Mutating a helical minibinder against an mRNA interferase

The starting design was a 76-residue helical minibinder that lay across loops, a short strand and helices of its target, an mRNA interferase from the Terrabacteria group.

Target sequence (possibly one domain of the protein): MRRGEIRWADLDPGRGAESNKRRPAVIVSNDGANTTAARLGRGVITVVPVTSNIDRVYPFQVLLPSATTGLAHDSKAQAEQVRSIAGERVGSLIGTVTGVQLAALDEALRLHLAL

Starting binder: DEEEIDELERKVEKSKSKPKVIALASALYNYLDKEGKKELKKLFENPPSNLEEAKRYFRKFLRLAREAYEERKRRR

Computed backbone of the complex, before any changes:
Amino acid sequence: MRRGEIRWADLDPGRGAESNKRRPAVIVSNDGANTTAARLGRGVITVVPVTSNIDRVYPFQVLLPSATTGLAHDSKAQAEQVRSIAGERVGSLIGTVTGVQLAALDEALRLHLAL
Amino acid sequence: DEEEIDELERKVEKSKSKPKVIALASALYNYLDKEGKKELKKLFENPPSNLEEAKRYFRKFLRLAREAYEERKRRR
């Protein structure tokens, strides 16, 4: 698992506006933490959920075209829904965001988190 | 929504970060027509090489978004 990978993730149980089912997600935890979690066979991975509902794209969300990501549909990363999940909930690889997409997602996280 | 577009413009013009300008362009997707949406996707597929170029693309998309928004207002 590496930062910028798009993987299926089990986001259950969610509450309210959060996604509560298996969905694509972008790994955003640092690779040192990702490698340690994988080596220990447990721990947490921080992800940003992805949705194909792009009728509204906010400034803290990043457009992810299907052509460069391996996603079935044009989608968006929802930085406002960033969360940690158990590493065992991270599933198979779908694709990897480009360097530009990852940098844009970093800025969306900073915007949402006021950093 | 007019205020939202204006705020995006202010944020972009003050920015010294190419990735930030590109990230903020995602929000213009909602205001663009079908052709504008296709062009915005190309920005994320083949990004500009520097900050000034990124701002030029953003200003182009901003103009297109405002035109599409004003056209929708007239039809209501």
């Amino acid at each position: 698992m590496r930062r910028g990978e798009i993987r299926w993730a089990d986001l259950d149980p969610g509450r309210g506006a959060e996604s509560n089912k298996r969905r694509p997600a972008v790994i955003v935890s640092n690779d040192g933490a990702n490698t340690t979690a994988a080596r220990l066979g447990r721990g947490v991975i921080t992800v940003v959920p992805v949705t194909s509902n792009i009728d509204r794209v906010y400034p803290f969300q990043v457009l992810l075209p299907s052509a460069t990501t391996g996603l079935a549909h044009d989608s968006k990363a929802q930085a406002e829904q960033v969360r940690s999940i158990a590493g065992e909930r991270v599933g198979s690889l779908i694709g990897t965001v480009t360097g530009v997409q990852l940098a844009a997602l970093d800025e969306a996280l900073r915007l949402h988190l006021a950093l | 929504d007019e205020e939202e577009i204006d705020e995006l413009e202010r944020k972009v013009e003050k920015s010294k970060s190419k990735p930030k300008v590109i990230a903020l362009a995602s929000a213009l997707y909602n205001y663009l027509d079908k052709e504008g949406k296709k062009e915005l996707k190309k920005l994320f597929e083949n990004p500009p090489s520097n900050l000034e170029e990124a701002k030029r693309y953003f200003r182009k998309f901003l103009r297109l978004a405002r035109e599409a928004y004003e056209e929708r207002k007239r039809r209501r």

The binder's second helix supplied much of the interface. Its P19, K20, I22 and A23 rested against the target helix bearing V100, A103, A104 and E107, while its A27, Y29 and N30 met the target loop from I54 to P59. From the third helix, K41, F44 and E45 covered the target's L63, P65, T68 and D74. In the first helix, E4 formed a salt bridge with target R56.

All structures and binding effects here are model predictions, and experiments might show otherwise. Each variant was made from the incumbent, the best design up to that point, and compared with it. Mutations always name binder residues.

The first mutation was K20Q, in the second helix, where lysine lay against target E107. It was predicted to be helpful, and the variant became the incumbent. Glutamine kept that contact. Elsewhere, binder S26 reached target V62, and binder N30 added hydrogen bonds to the backbone of target I54 and D55, although N30 no longer nestled against V57 and binder E45 left target P65. The shorter, neutral side chain may have let the helix settle differently.

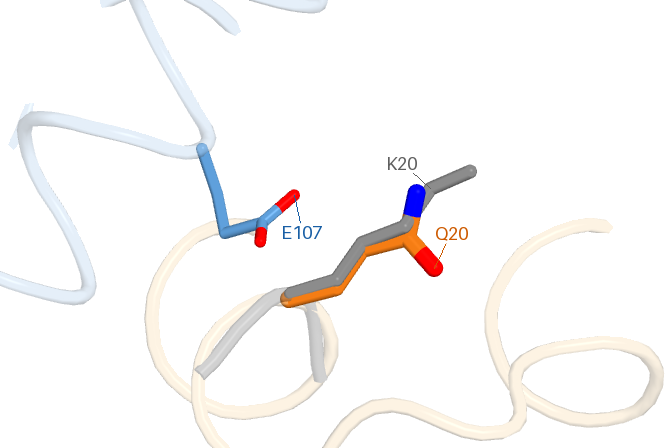
K20Q beside target E107, with the old side chain in gray, the new one in orange and the target in blue. In every panel, a dashed line is a polar contact in that particular model; the description keeps to bonds found in a majority of the models.

Q20R put a positive charge back where glutamine touched target E107. The variant was a poorer predicted binder. Arginine still contacted the glutamate, but its length and charge apparently suited the site less well than a compact amide.

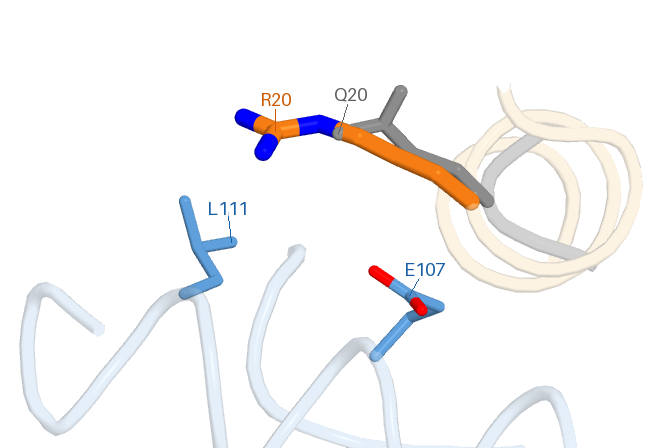
Q20R with target E107 and L111.

L43M changed a third-helix leucine that had no persistent contact with the target. This mutation was computed to be favorable and was carried forward with K20Q. Methionine made no lasting contact either, so the interface offered no explanation, though an effect on the binder's internal packing was possible.

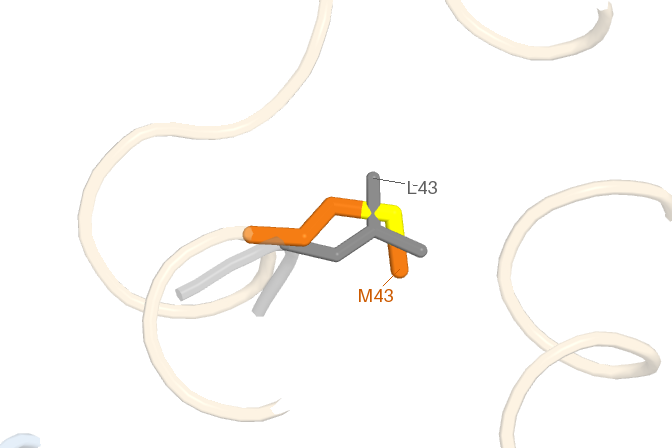
L43M, with no target residue near enough to be drawn.

With M43 in place, Q20K restored the original lysine in place of the glutamine against target E107. The reversal was predicted to weaken binding. Lysine touched the same residue, and the preference for glutamine held in this second background.

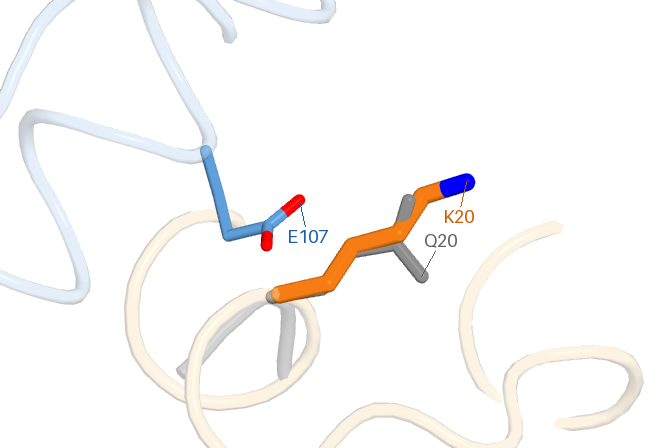
Q20K next to target E107.

The next variant combined E4F and A27L. In the first helix, E4 had been paired with target R56, and in the second, A27 had rested on target P59. Together the mutations were predicted to be very harmful, and the binder could no longer be placed with confidence. Losing a salt bridge and crowding the proline were both plausible causes, which this variant could not separate.

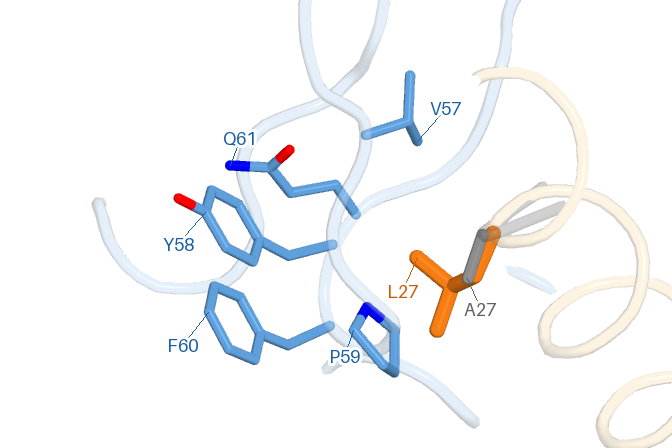
A27L, laid onto the earlier design's pose, with target V57, Y58, P59, F60 and Q61.

Q20Y introduced an aromatic ring where glutamine met target E107. The result was a far poorer predicted binder. Tyrosine kept the contact, and binder L24 came to rest on target P59. A bulky, rigid ring probably fitted badly beside the glutamate, and the added contact did not compensate.

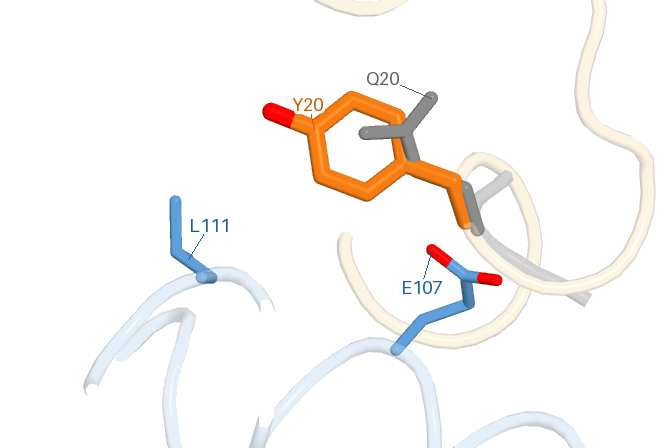
Q20Y with target E107 and L111.

N30M and E45F were tested together. In the second helix, N30 had hydrogen-bonded to the backbone of target I54, D55 and V57 and leaned on R56, while E45 in the third had touched target T68. The pair was computed to be unfavorable. Methionine retained only the R56 contact, and phenylalanine lay against target A67 and T68. Either larger hydrophobic group might have fitted poorly, and neither could be singled out.

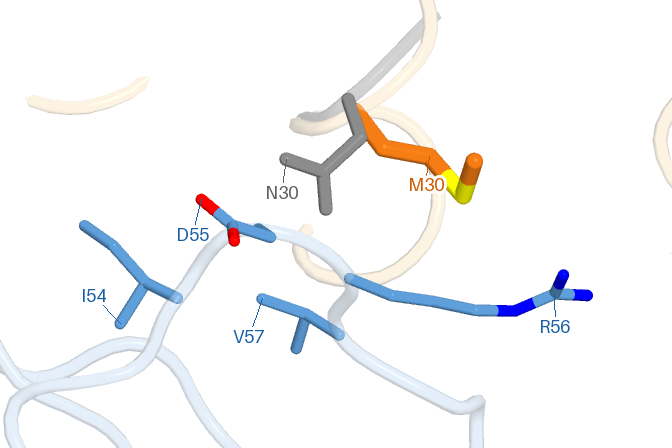
N30M beside target I54, D55, R56 and V57.

K41Y replaced a third-helix lysine that lay along target P65 and formed a salt bridge with target D74. It was predicted to weaken binding. Tyrosine touched target L63, P65 and D74 and hydrogen-bonded to the aspartate, while binder E45 lost touch with target T68. Broader contact and a neutral hydrogen bond seemingly did not make up for the charge pair.

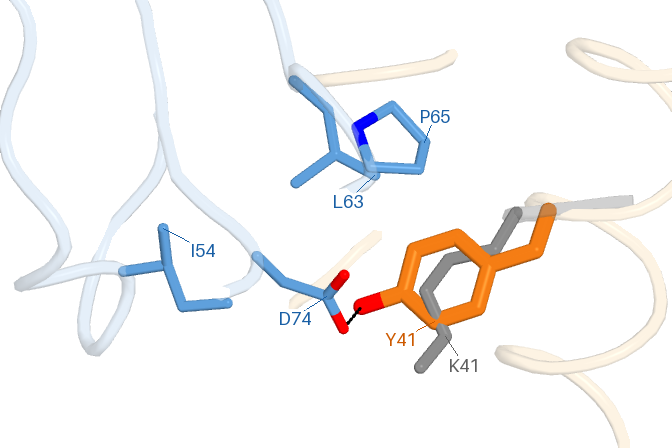
K41Y among target I54, L63, P65 and D74.

K41S put a small polar residue in place of the same lysine, the partner of target P65 and D74. This was computed to be highly unfavorable, and no reliable binding arrangement emerged. Serine lacks both the charge and the reach of lysine. Since tyrosine, which at least spanned the gap, had cost less, both properties probably mattered.

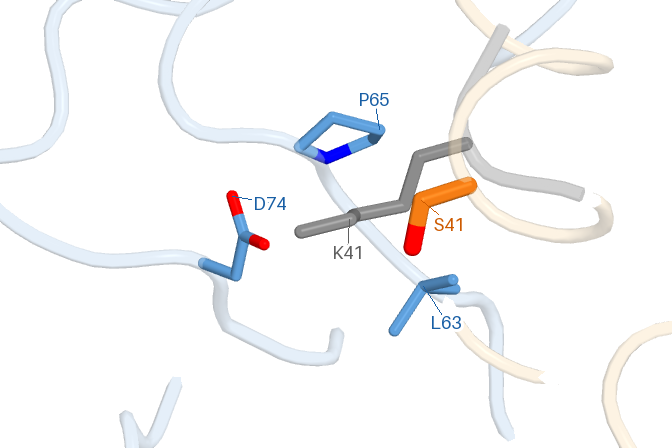
K41S with target L63, P65 and D74.

F44H altered the third-helix phenylalanine that sat against target L63, P65 and Q101. The mutation was predicted to weaken binding greatly. Histidine stayed on L63 and P65 but not Q101, and binder S26 lost contact with target V62 and L63. A smaller, more polar ring was probably a poor match for this largely hydrophobic patch.

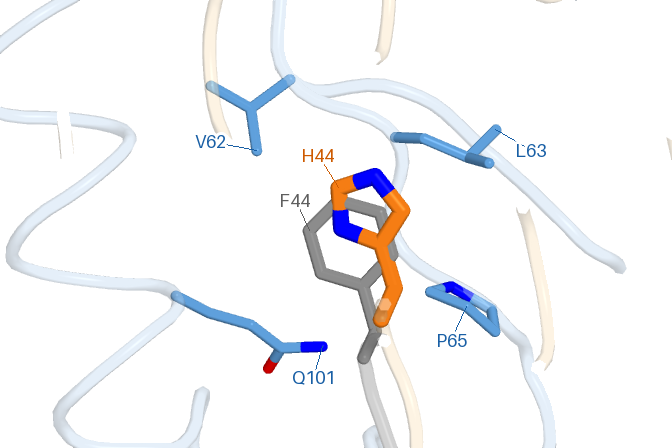
F44H with target V62, L63, P65 and Q101.

L24M changed a second-helix leucine that only grazed target P59. The variant proved a poorer predicted binder. Methionine had no sustained contact with the target, but the loss of so faint a touch explained little. Leucine may also have supported the binder's own fold.

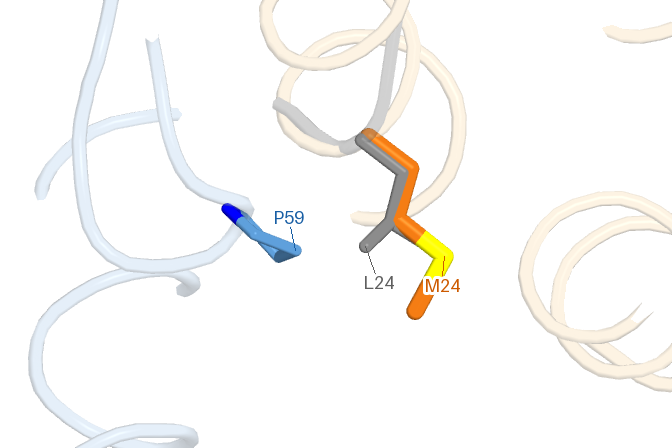
L24M near target P59.

A27N placed an amide where the second-helix alanine rested on target P59. It was predicted to be strongly harmful. Asparagine kept the proline contact and hydrogen-bonded to the backbone of target V57 and Y58, but binder L8 came away from P59. The site seemed to have room for little more than a methyl group, and new hydrogen bonds are no guarantee of improvement if the side chain crowds its neighbors.

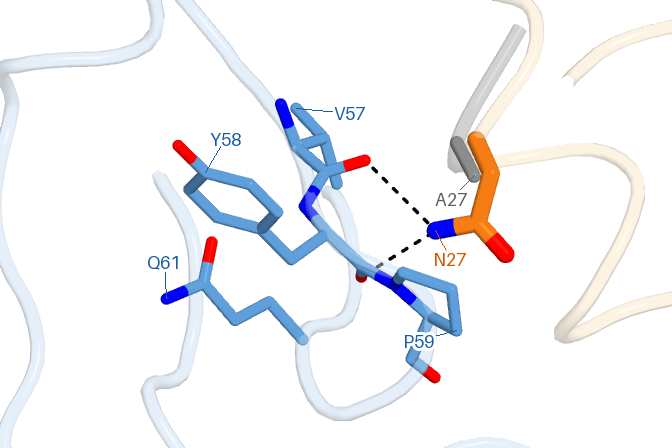
A27N with target V57, Y58, P59 and Q61.

A27F and N30L then changed two second-helix residues, the alanine on target P59 and the asparagine bonded to the backbone of the same loop. This combination was computed to be very unfavorable, leaving the binder's position uncertain. The result agreed with a tight space at position 27, although the share due to N30L was unknown.

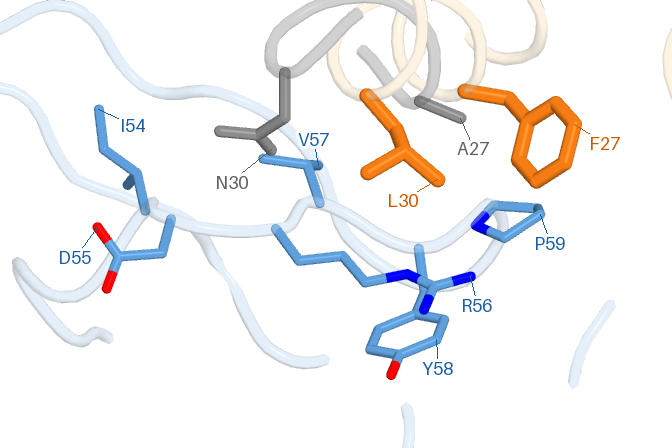
N30L and A27F along target I54, D55, R56, V57, Y58 and P59.

F44D was paired with P47V. The phenylalanine had covered target L63, P65 and Q101, and the proline, in the loop after the third helix, had touched target V100. The variant was a much poorer predicted binder, with no dependable model of the complex. Putting a carboxylate on a hydrophobic patch was a likely cause, given the histidine result, but replacing the proline could also have disturbed the loop.

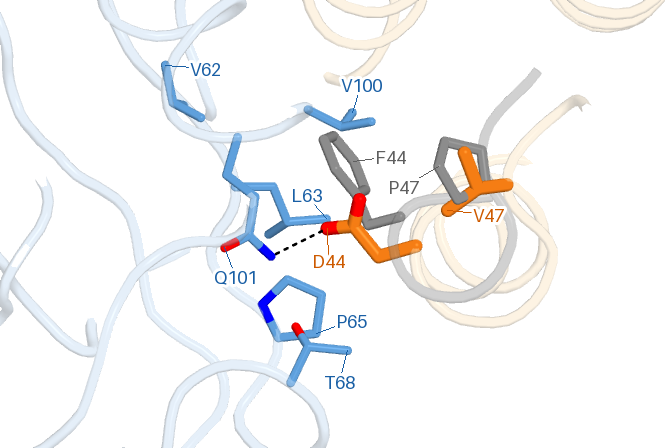
F44D and P47V with target V62, L63, P65, T68, V100 and Q101.

Q20R was tried again, now alongside M43, replacing the glutamine against target E107. Once more it was predicted to be harmful. This time arginine formed a salt bridge with the glutamate, and still glutamine was preferred. An exposed charge pair competes with water and restrains a flexible side chain, which may be why it brought no net gain here.

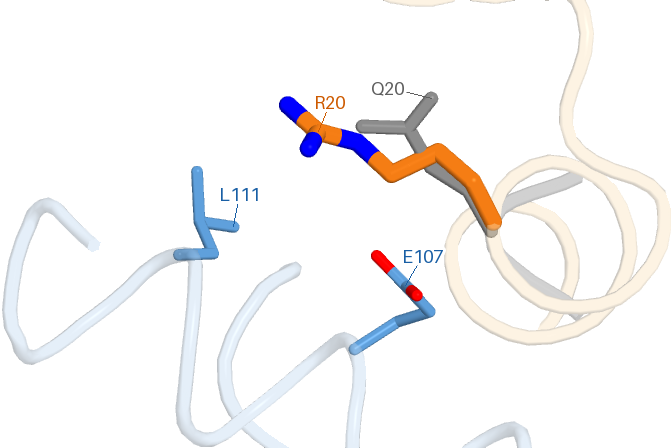
Q20R beside target E107 and L111.

Y57R and F61L replaced two aromatic residues in the binder's fourth helix, neither in regular contact with the target. The pair was predicted to strengthen binding, and both mutations joined the incumbent. The new residues also stayed clear of the target, but binder L40 gained contact with target L63, and binder F44 shifted from L63 to target V62. Repacking within the binder may have adjusted the third helix, though neither mutation could be credited alone.

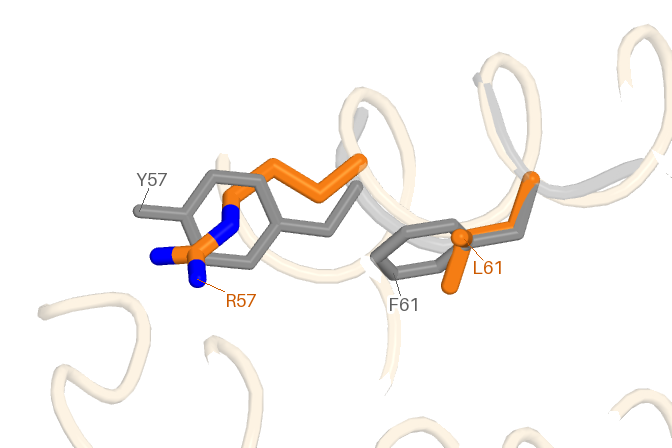
Y57R and F61L, with no target residue close enough to be shown.

N30P replaced the asparagine that touched target R56 and hydrogen-bonded to the backbone of target I54, D55 and V57. The mutation was predicted to be harmless, with essentially no change, and the incumbent stayed. Proline lay against R56 and V57 without those hydrogen bonds, and binder F44 regained target L63. The bonds were therefore apparently dispensable when a compact residue fitted the loop, even one that usually strains a helix.

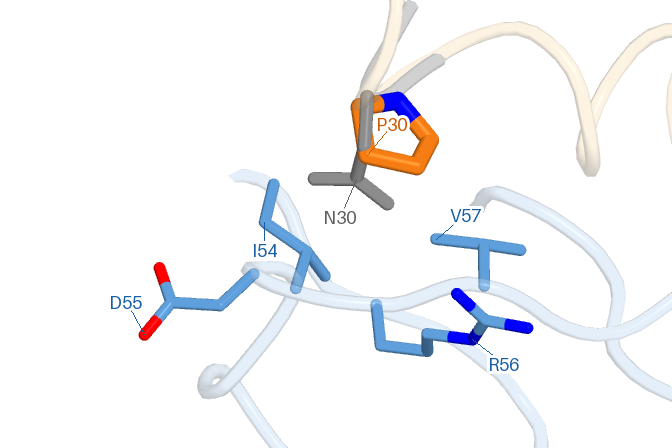
N30P with target I54, D55, R56 and V57.

L8Q changed a first-helix leucine that rested on target P59. It was computed to be unfavorable. Glutamine only brushed the proline, suggesting that a hydrophobic side chain covered this nonpolar ring better.

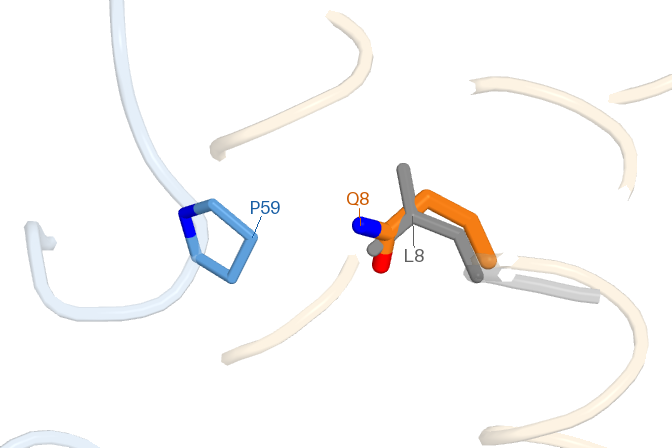
L8Q near target P59.

The best design overall carried K20Q, L43M, Y57R and F61L. It was a far better predicted binder than the starting design, and its interface was modelled with confidence. Of the mutated residues, only Q20 lay against the target.

Final binder: DEEEIDELERKVEKSKSKPQVIALASALYNYLDKEGKKELKKMFENPPSNLEEAKRRFRKLLRLAREAYEERKRRR

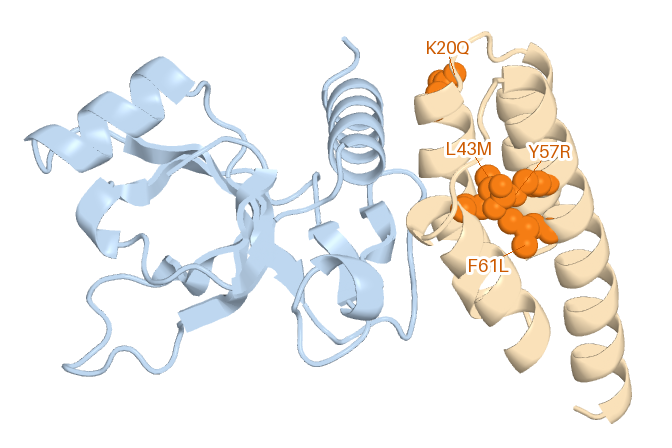
The whole final complex, with the target in pale blue, the binder in pale orange and the side chains that differ from the start as orange spheres.

Against this target, the predictions favored a large hydrophobic ring at binder position 44, over target V62, P65 and Q101, and a long, positive side chain at 41, reaching across target P65 to D74. Target P59 was best met by a small alanine at binder position 27 and a leucine at 8, with leucine also preferred at 24. Opposite target E107, neutral glutamine at binder position 20 beat lysine, arginine and tyrosine. Binder position 30 accepted either asparagine or proline against the target loop around R56.

The binder's P19, I22, A23, S26, Y29 and L40 completed the interface but were never varied, and its E4, E45 and P47 were changed only in pairs, so their individual needs remained open. The predictions argued against enlarging position 27, making 8 or 44 polar, or removing the charge at 41. They favored keeping these close fits while exploring residues away from the interface, where some changes helped, and they gave no reason to treat an extra hydrogen bond or salt bridge as a gain in itself.